The target is an SGNH hydrolase-type esterase domain-containing protein from Cyanophyceae.

Target sequence: MRICFIGDSFVNGTGDPECLGWTGRICVAAQKQGYDVTYYNLGVRRETSADIKARWLQEVSCRLSPADDGRVVFSFGTNDTTIETDKTRIDFVESTENTRQILQVARQKFPVLMVGAPPIIDAEQNARTARLWNNSSKFV

Starting minibinder sequence: SDEEALKILFETVLAFIKGEKPEFAISKSDDPDEHIEEFLQKIADVYAGKLSPSEGGVIVNLPPQ

Folding the sequences together gives this model.
Amino acid sequence: MRICFIGDSFVNGTGDPECLGWTGRICVAAQKQGYDVTYYNLGVRRETSADIKARWLQEVSCRLSPADDGRVVFSFGTNDTTIETDKTRIDFVESTENTRQILQVARQKFPVLMVGAPPIIDAEQNARTARLWNNSSKFV
Amino acid sequence: SDEEALKILFETVLAFIKGEKPEFAISKSDDPDEHIEEFLQKIADVYAGKLSPSEGGVIVNLPPQ
Repeated sequence: MRICFIGDSFVNGTGDPECLGWTGRICVAAQKQGYDVTYYNLGVRRETSADIKARWLQEVSCRLSPADDGRVVFSFGTNDTTIETDKTRIDFVESTENTRQILQVARQKFPVLMVGAPPIIDAEQNARTARLWNNSSKFV
Repeated sequence: SDEEALKILFETVLAFIKGEKPEFAISKSDDPDEHIEEFLQKIADVYAGKLSPSEGGVIVNLPPQ
């Protein structure tokens, strides 16, 4: 089977000293259980729902074929709410509409999982990111 | 806690890879459009200040049409 993981820094595994992220570690666990998994990490740092909307279908289409057992996992949206120039990078109406359009199109083509962002606060982001990746290695 | 959230994430995504039903990633509705609207309500709650962005971590399984 083939699986695309699409999103932002959380999908990318940014700050993971082993450069696997949760995506890589879960796929290692699946392989150890005898599942033939090919995975694609399509996480891009700082991306919003607008950025994901612009690229996801083309990038997934390059990696998943209709003849394959292909699946998609999304995790994005936290960067939509980041304050930039005294307002969110993406407003509520746009964020909601982007997310709806992505999920509605994707579920017509593939099994889809949407994963929310982890509980990380800005002031502790680097330290919690390191703890997050260290803790995720316990599940491999 | 962060460890519980990671365990749920691992178990859910691993089950998804295996083609199994994840225990924690399911809307109560069998309607895939209802699953999407449930997730969008979490986005609405974040913008309304009812949830932090990190608390909006809902896992949604959408079967193909």

The structures and binding effects described here may be plausible, but all were computed rather than measured.

## Variant 1: Leu6Glu

Leu6, in the binder's first helix, lay against the target's Leu132, Asn135 and Ser136. With glutamate there, the modelled interface was essentially unchanged, and the starting design remained the running best. Glu6 kept only the Leu132 contact, and the binder's Asp2 lost its salt bridge to target Arg128. Tolerance of a charge suggests that this position was not deeply buried.

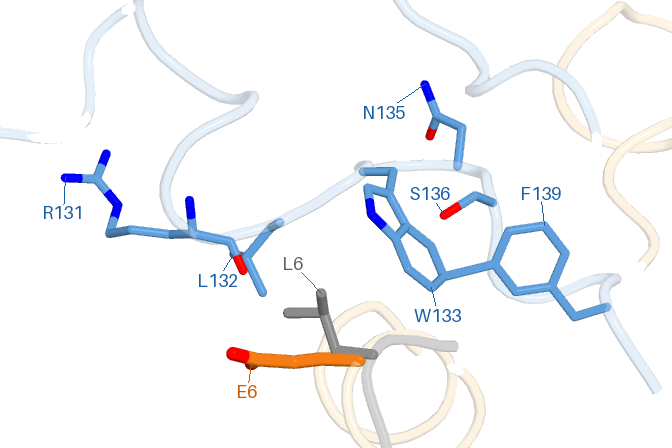
Leu6Glu is shown near target Leu132, Asn135 and Ser136, with the old side chain gray, the new one orange and target residues blue. These views use one predicted model apiece and draw its polar contacts as dashes; the text follows the consensus of the predictions, so the two can differ.

## Variant 2: Leu6Ala and Leu14Met

Leu6 was shortened to alanine, while Leu14, which touched target Ala30 from the same helix, became methionine. Predicted binding stayed about level, and neither substitution was kept. Ala6 only grazed target Leu132 and Asn135, whereas Met14 reached both Ala29 and Ala30. Either the effects offset each other or neither leucine was critical.

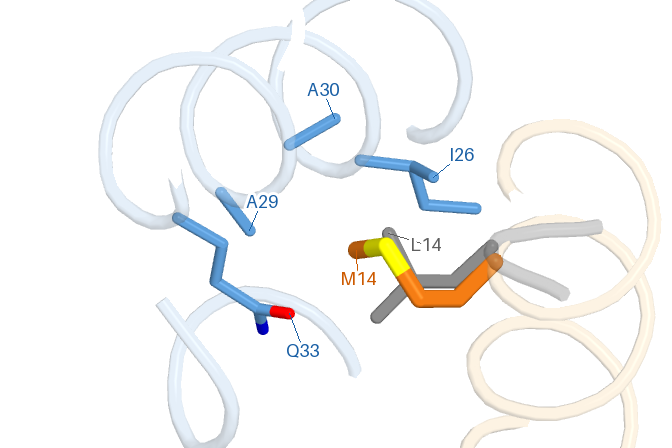
Leu14Met is shown beside target Ile26, Ala29, Ala30 and Gln33.

## Variant 3: Ile17Asp

Near the end of the first helix, Ile17 packed against target Met1 and Ile3, and its backbone hydrogen-bonded to target Arg71. The aspartate variant was predicted to bind far more weakly and was dropped. It could not be placed reliably on the target, so its contacts are unknown. A short, charged side chain probably could not pay the cost of shedding water against this hydrophobic patch.

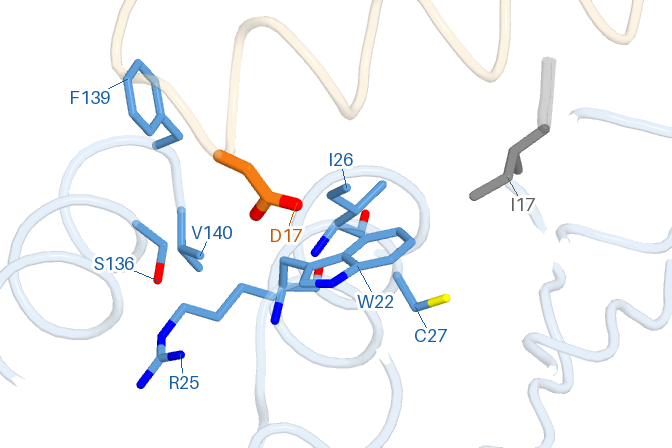
Ile17Asp is overlaid on the earlier design's pose, with target Trp22, Arg25, Ile26 and Phe139 among the residues drawn.

## Variant 4: Ile59Leu

Ile59, in the binder's strand, rested on target Leu113. Leucine made no appreciable difference to the modelled interface and was not retained. It contacted target Val115 instead, suggesting that an aliphatic side chain of the same size could find comparable packing along this target strand.

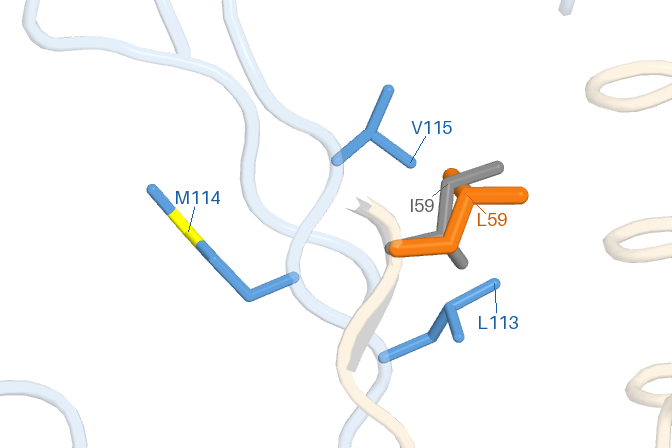
Ile59Leu is shown alongside target Leu113, Met114 and Val115.

## Variant 5: Phe10Lys and Thr12Val

Both substitutions fell in the first helix, where Phe10 touched target Arg25, Ile26 and Phe139, and Thr12 touched target Leu113. The pair was predicted to bind about as tightly as the running best, which stayed in place. Lys10 retained Ile26 and Phe139 and hydrogen-bonded to the latter's backbone, while Val12 still met Leu113. Lysine's long hydrocarbon stem may have supplied some of the ring's packing, and valine closely matches threonine in shape.

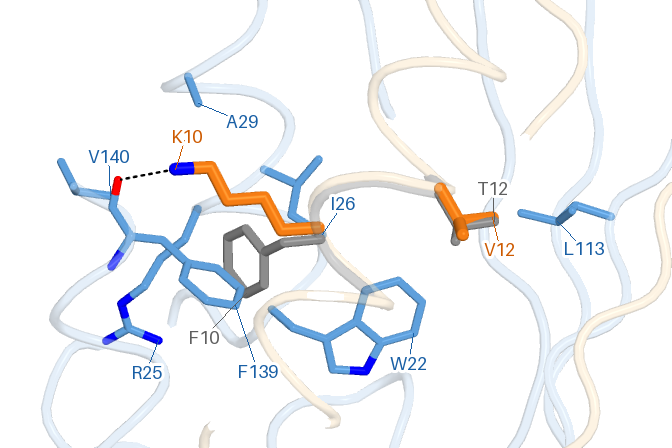
Phe10Lys and Thr12Val are shown with target Arg25, Ile26, Leu113 and Phe139.

## Variant 6: Glu20Asp and Ser54Asn

Two binder loop residues changed: Glu20, which brushed target Tyr35, and Ser54, which sat against target Pro119. The modelled interface neither improved nor deteriorated, so both were left behind. Asp20 had no stable contact, and Asn54 kept Pro119 while adding a hydrogen bond to the backbone of target Ile120. An exposed hydrogen bond often gains little because it replaces one to water.

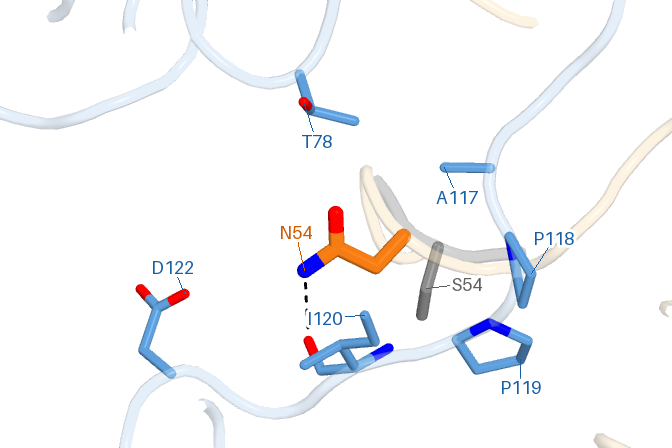
Ser54Asn is shown near target Pro118, Pro119 and Ile120.

## Variant 7: Leu6Ala and Tyr47Phe

Leu6 again became alanine, this time alongside a substitution in the second helix. There Tyr47 contacted target Thr81, Thr88, Asp91, Phe92 and Ser95 and hydrogen-bonded to the backbone of Ile90. Predicted binding held steady, and the running best did not change. Ala6 touched target Leu132, while Phe47 lay against Phe92 and Pro119 without the hydrogen bond. The tyrosine hydroxyl therefore appeared dispensable.

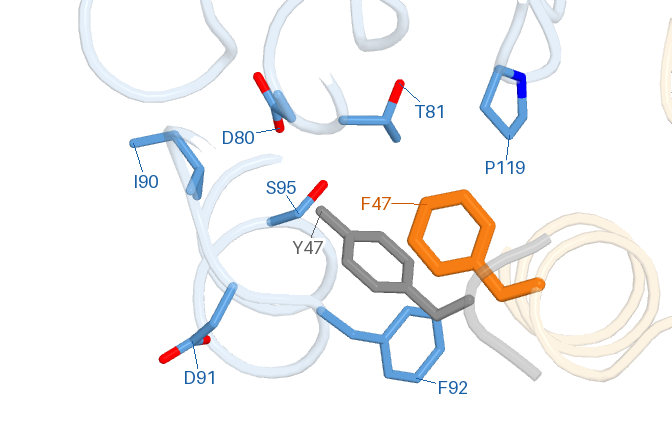
Tyr47Phe is shown with target Thr81, Ile90, Phe92 and Pro119.

## Variant 8: Phe10Lys and Tyr47Phe

This variant combined lysine in place of Phe10, the ring against target Arg25, Ile26 and Phe139, with removal of the Tyr47 hydroxyl near target Ile90. The modelled interface came out much the same, and the pair was not adopted. Lys10 touched only target Ile26, and Phe47 met Thr81, Phe92 and Ser95. Phe92 was the partner shared by both Phe47 variants, so ring packing there may have mattered more than the surrounding polar contacts.

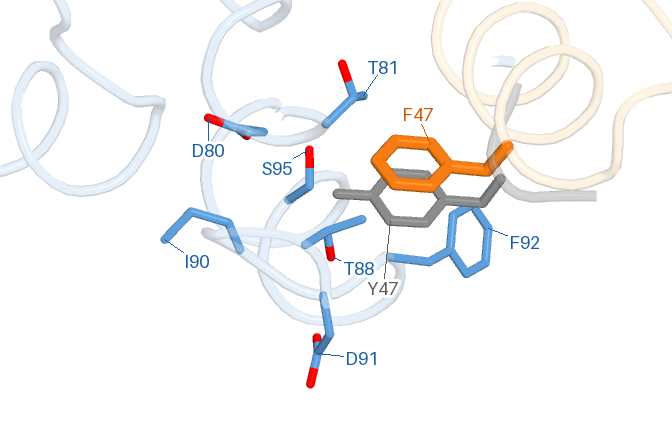
Tyr47Phe is shown among target Thr81, Ile90, Phe92 and Ser95.

## Variant 9: Ala48Ser and Asn61Phe

Ala48, in the second helix, had no lasting target contact, and Asn61, in the strand, only skimmed target Val112 and Leu113. With both replaced, the modelled interface improved, and this variant became the running best.

Ser48 still made no steady contact, but Phe61 packed against target Leu113. Elsewhere, binder Phe16 gained target Val72, while binder Phe39 and Ile43 lost Thr99. Covering a leucine with an aromatic ring instead of a polar amide is a plausible explanation, although neither substitution was tested alone.

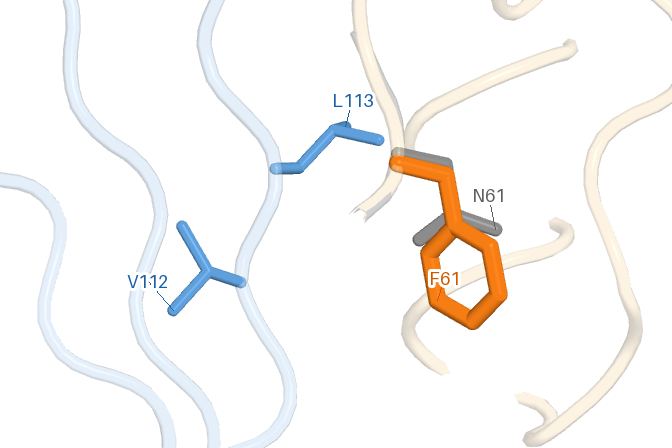
Asn61Phe is shown next to target Val112 and Leu113.

## Variant 10: Leu62Lys

The strand residue Leu62 nestled against target Leu103, Arg107 and Val112 and shared a backbone hydrogen bond with Val112. With lysine, the binder was predicted to bind more weakly, so leucine stayed. Lys62 held no consistent contact, and farther along the binder, Val58 lost its backbone bond to target Gly116 and Ile59 lost Leu113. A positive charge probably suited neither the hydrophobic site nor the nearby arginine, loosening the strand pairing.

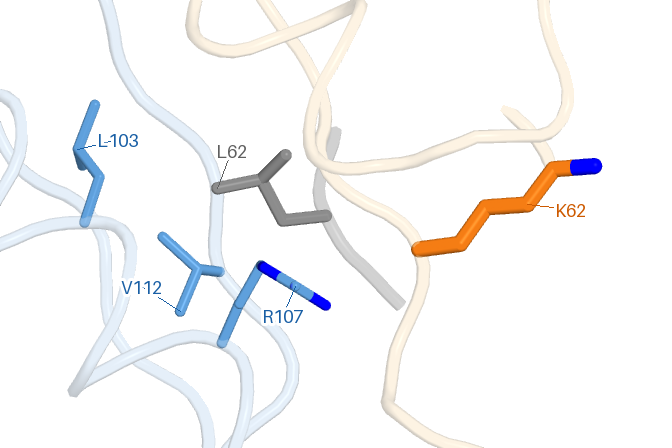
Leu62Lys is shown with target Leu103, Arg107 and Val112.

## Variant 11: Ile36Trp and Pro64Leu

Ile36, in the second helix, lay against target Arg100, Leu103 and Gln104, while Pro64, in the binder's tail, touched target Pro111. The modelled interface deteriorated, and both substitutions were discarded. Trp36 kept Arg100 and Leu103 but lost Gln104, whereas Leu64 spread across target Gln108, Lys109, Phe110 and Pro111. Tryptophan may have been too bulky between the helices, or losing proline may have made the tail more flexible; the variant could not separate these possibilities.

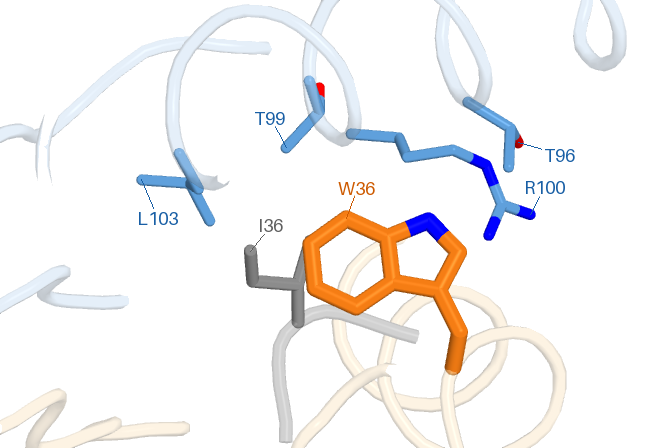
Ile36Trp is shown near target Thr96, Thr99, Arg100 and Leu103, with the old binder overlaid on the new pose.

## Variant 12: Leu40Gly and Phe61Ile

Leu40 packed from the second helix onto target Thr96, Thr99 and Arg100, and Phe61 covered target Leu113. Replacing both gave weaker predicted binding, and the running best stood. Gly40 scarcely reached target Phe92 and Thr96, Ile61 only brushed Val112, Leu113 and Met114, and binder Glu37 lost its salt bridge to target Arg100. Both substitutions removed hydrophobic surface, and glycine also tends to destabilize helices, so either could have contributed.

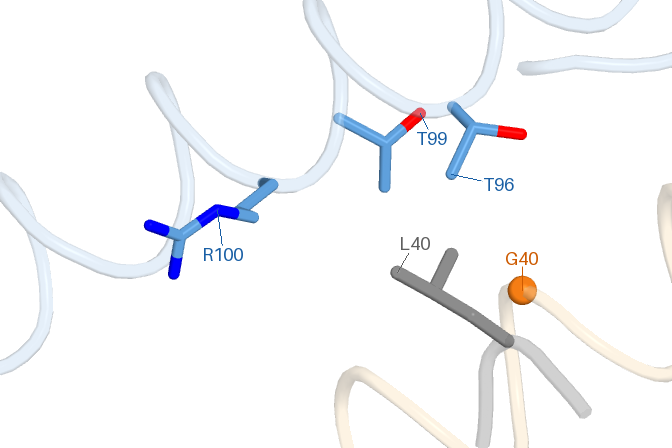
Leu40Gly is shown facing target Thr96, Thr99 and Arg100.

## Variant 13: Ile43Gln and Leu62Ile

By this stage Ile43, in the second helix, had no steady target contact, while Leu62 still occupied the site formed by target Leu103, Arg107 and Val112. The doubly substituted binder was predicted to bind more tightly and took over as the running best.

Gln43 just grazed target Phe92, and Ile62 reproduced leucine's contacts, including the backbone bond to Val112. The contacts did not explain the gain. Isoleucine's preference for strands may have helped, as may glutamine's suitability for an exposed helical position.

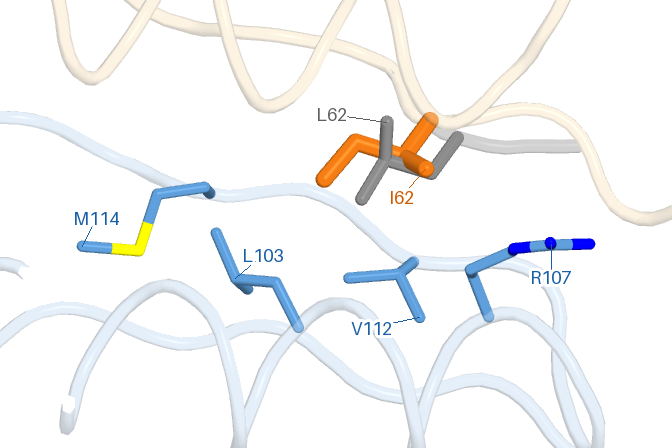
Leu62Ile is shown with target Leu103, Arg107, Val112 and Met114.

## Variant 14: Leu6Glu and Ile59Phe

In the running best, Leu6 touched target Leu132, Asn135, Ser136 and Phe139, and Ile59 spanned target Leu113 and Val115. Together the substitutions made the modelled interface deteriorate, and neither was carried forward. Glu6 kept Leu132 and Phe139, while Phe59 kept only Val115. Because Leu6Glu alone had been neutral, a poorly fitting ring at position 59 was the likelier cause, though that earlier test used a different background.

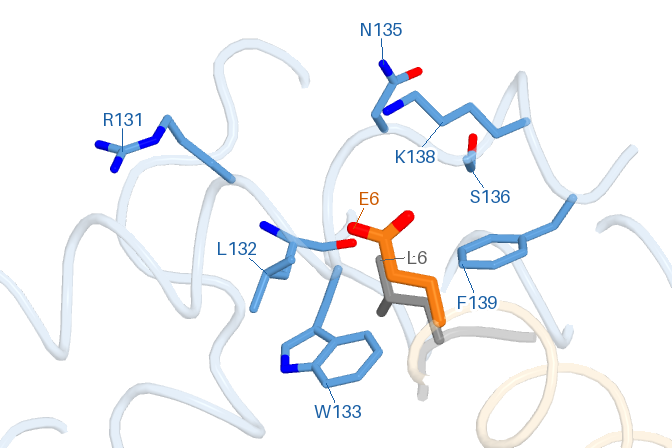
Leu6Glu is shown near target Leu132, Asn135, Ser136 and Phe139.

## Variant 15: Glu3Val and Pro53Glu

Glu3, early in the first helix, no longer had a stable target partner, and the binder's loop residue Pro53 lay on target Pro118 and Pro119. There was no real change in predicted binding, so the running best was retained. Val3 touched target Asn135, Glu53 barely reached Pro118, and binder Gln43 gained a hydrogen bond to the backbone of target Ala117. Small gains and losses at the periphery may have cancelled.

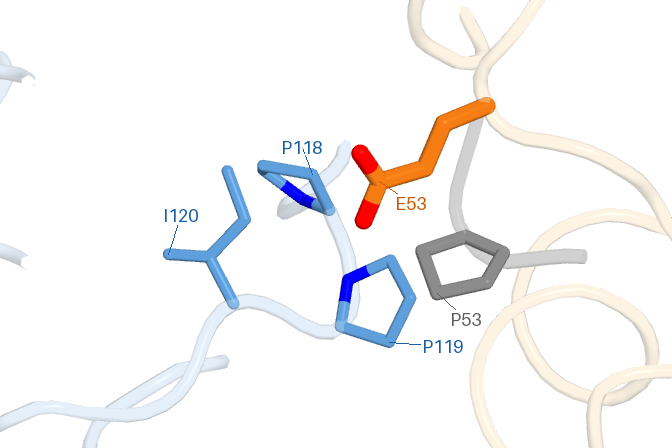
Pro53Glu is shown beside target Pro118, Pro119 and Ile120, with the old binder overlaid on the new pose.

## Variant 16: Gln43Met and Ala44Met

Methionine replaced neighboring residues in the second helix: Gln43, which grazed target Phe92, and Ala44, which packed against it. Predicted binding weakened, and the pair was set aside. Met43 reached target Gly116, and Met44 still met Phe92, so lost contacts did not account for the result. A long side chain may have been crowded where alanine had fitted, or position 43 may have favored a polar residue.

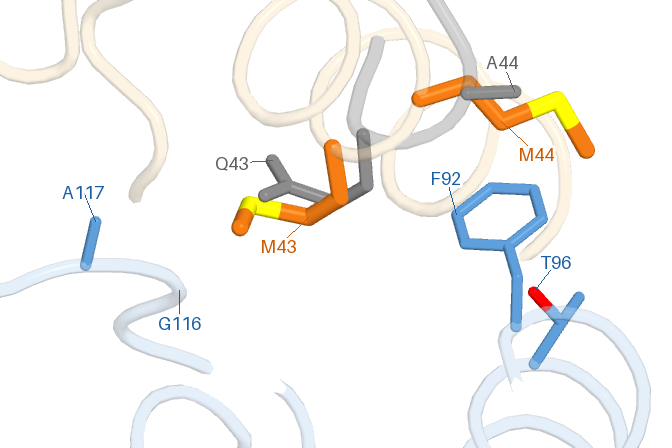
Gln43Met and Ala44Met are shown with target Phe92, Thr96, Gly116 and Ala117.

## Variant 17: Phe39Tyr

Phe39 reached from the second helix to target Met114 and Gly116. Adding a hydroxyl improved the modelled interface, making this variant the running best. Tyr39 kept both partners and also packed against target Thr99. As the only substitution, it could be credited with the gain. No new hydrogen bond appeared, so the slightly longer side chain probably filled the space between the target's helix and strand more fully.

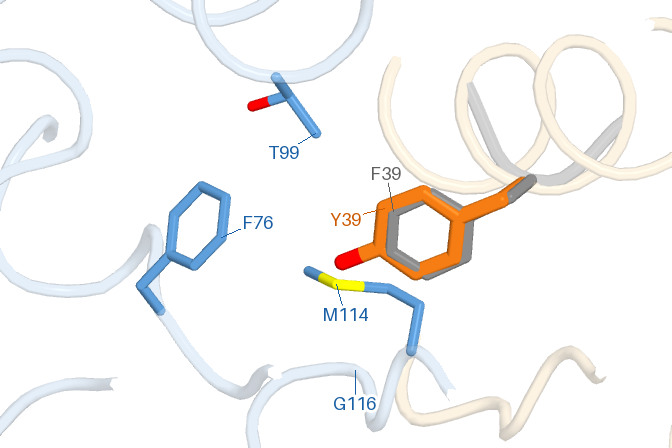
Phe39Tyr is shown among target Phe76, Thr99, Met114 and Gly116.

## Variant 18: Gly56Leu and Ile59Phe

Gly56, in the loop before the binder's strand, had no persistent target contact, while Ile59 lay on target Leu113 and Val115. This combination was predicted to bind more weakly and was not kept. Leu56 touched target Gly116, and Phe59 formed a backbone hydrogen bond with Met114 but lost the side-chain packing. Both variants containing Phe59 had now deteriorated, which pointed to the ring, although losing a flexible glycine could also have strained the loop.

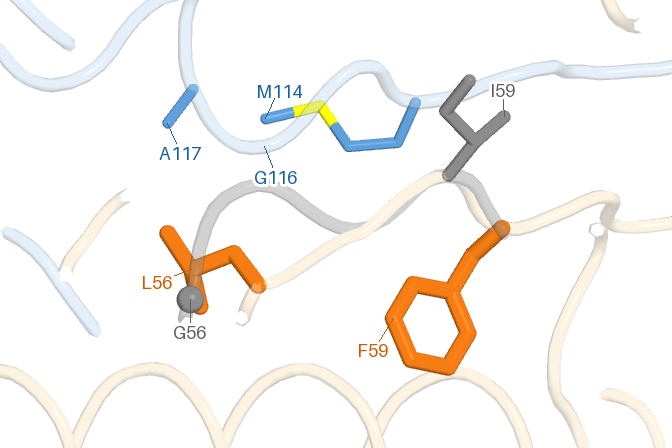
Gly56Leu and Ile59Phe are shown near target Met114, Gly116 and Ala117, with the old binder overlaid on the new pose.

## The overall best design

Variant 17 was the overall best, carrying Phe39Tyr, Ile43Gln, Ala48Ser, Asn61Phe and Leu62Ile. It was predicted to bind far more tightly than the starting design, with a confidently modelled interface.

Final sequence: SDEEALKILFETVLAFIKGEKPEFAISKSDDPDEHIEEYLQKQADVYSGKLSPSEGGVIVFIPPQ

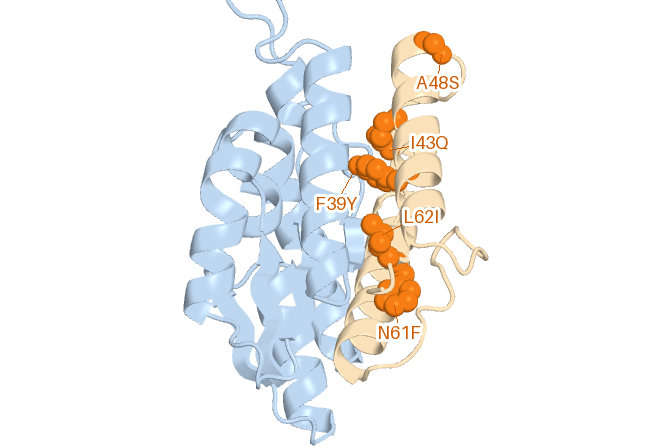
The whole final complex is shown with the target pale blue, the binder pale orange and the side chains that differ from the start as orange spheres.

## What this target wants from a binder

The predictions favored a binder strand paired with the target's Val112 to Gly116 through the backbones of binder residues 58, 60 and 62. Its preferred side chains were hydrophobic: isoleucine or leucine at 59, phenylalanine at 61 over target Leu113, and isoleucine or leucine at 62 against target Leu103 and Val112.

In the first helix, the models favored a hydrophobic residue at 17 against target Met1 and Ile3. Binder Leu9, Val13 and Phe16 also covered hydrophobic target surface, but were never varied. In the second helix, tyrosine was preferred at 39, and the best design retained Ile36, Leu40 and a small Ala44, with polar Gln43 nearby. Binder Asp33 and Glu37 formed salt bridges with target Arg107 and Arg100, though their value went untested. Positions 6 and 10 tolerated varied chemistry, and 47 accepted either tyrosine or phenylalanine.

The predictions argued most clearly against aspartate at 17 and lysine at 62. Paired substitutions also cautioned against phenylalanine at 59, extra bulk at 36 or 44, and stripping hydrophobic surface from 40 or 61.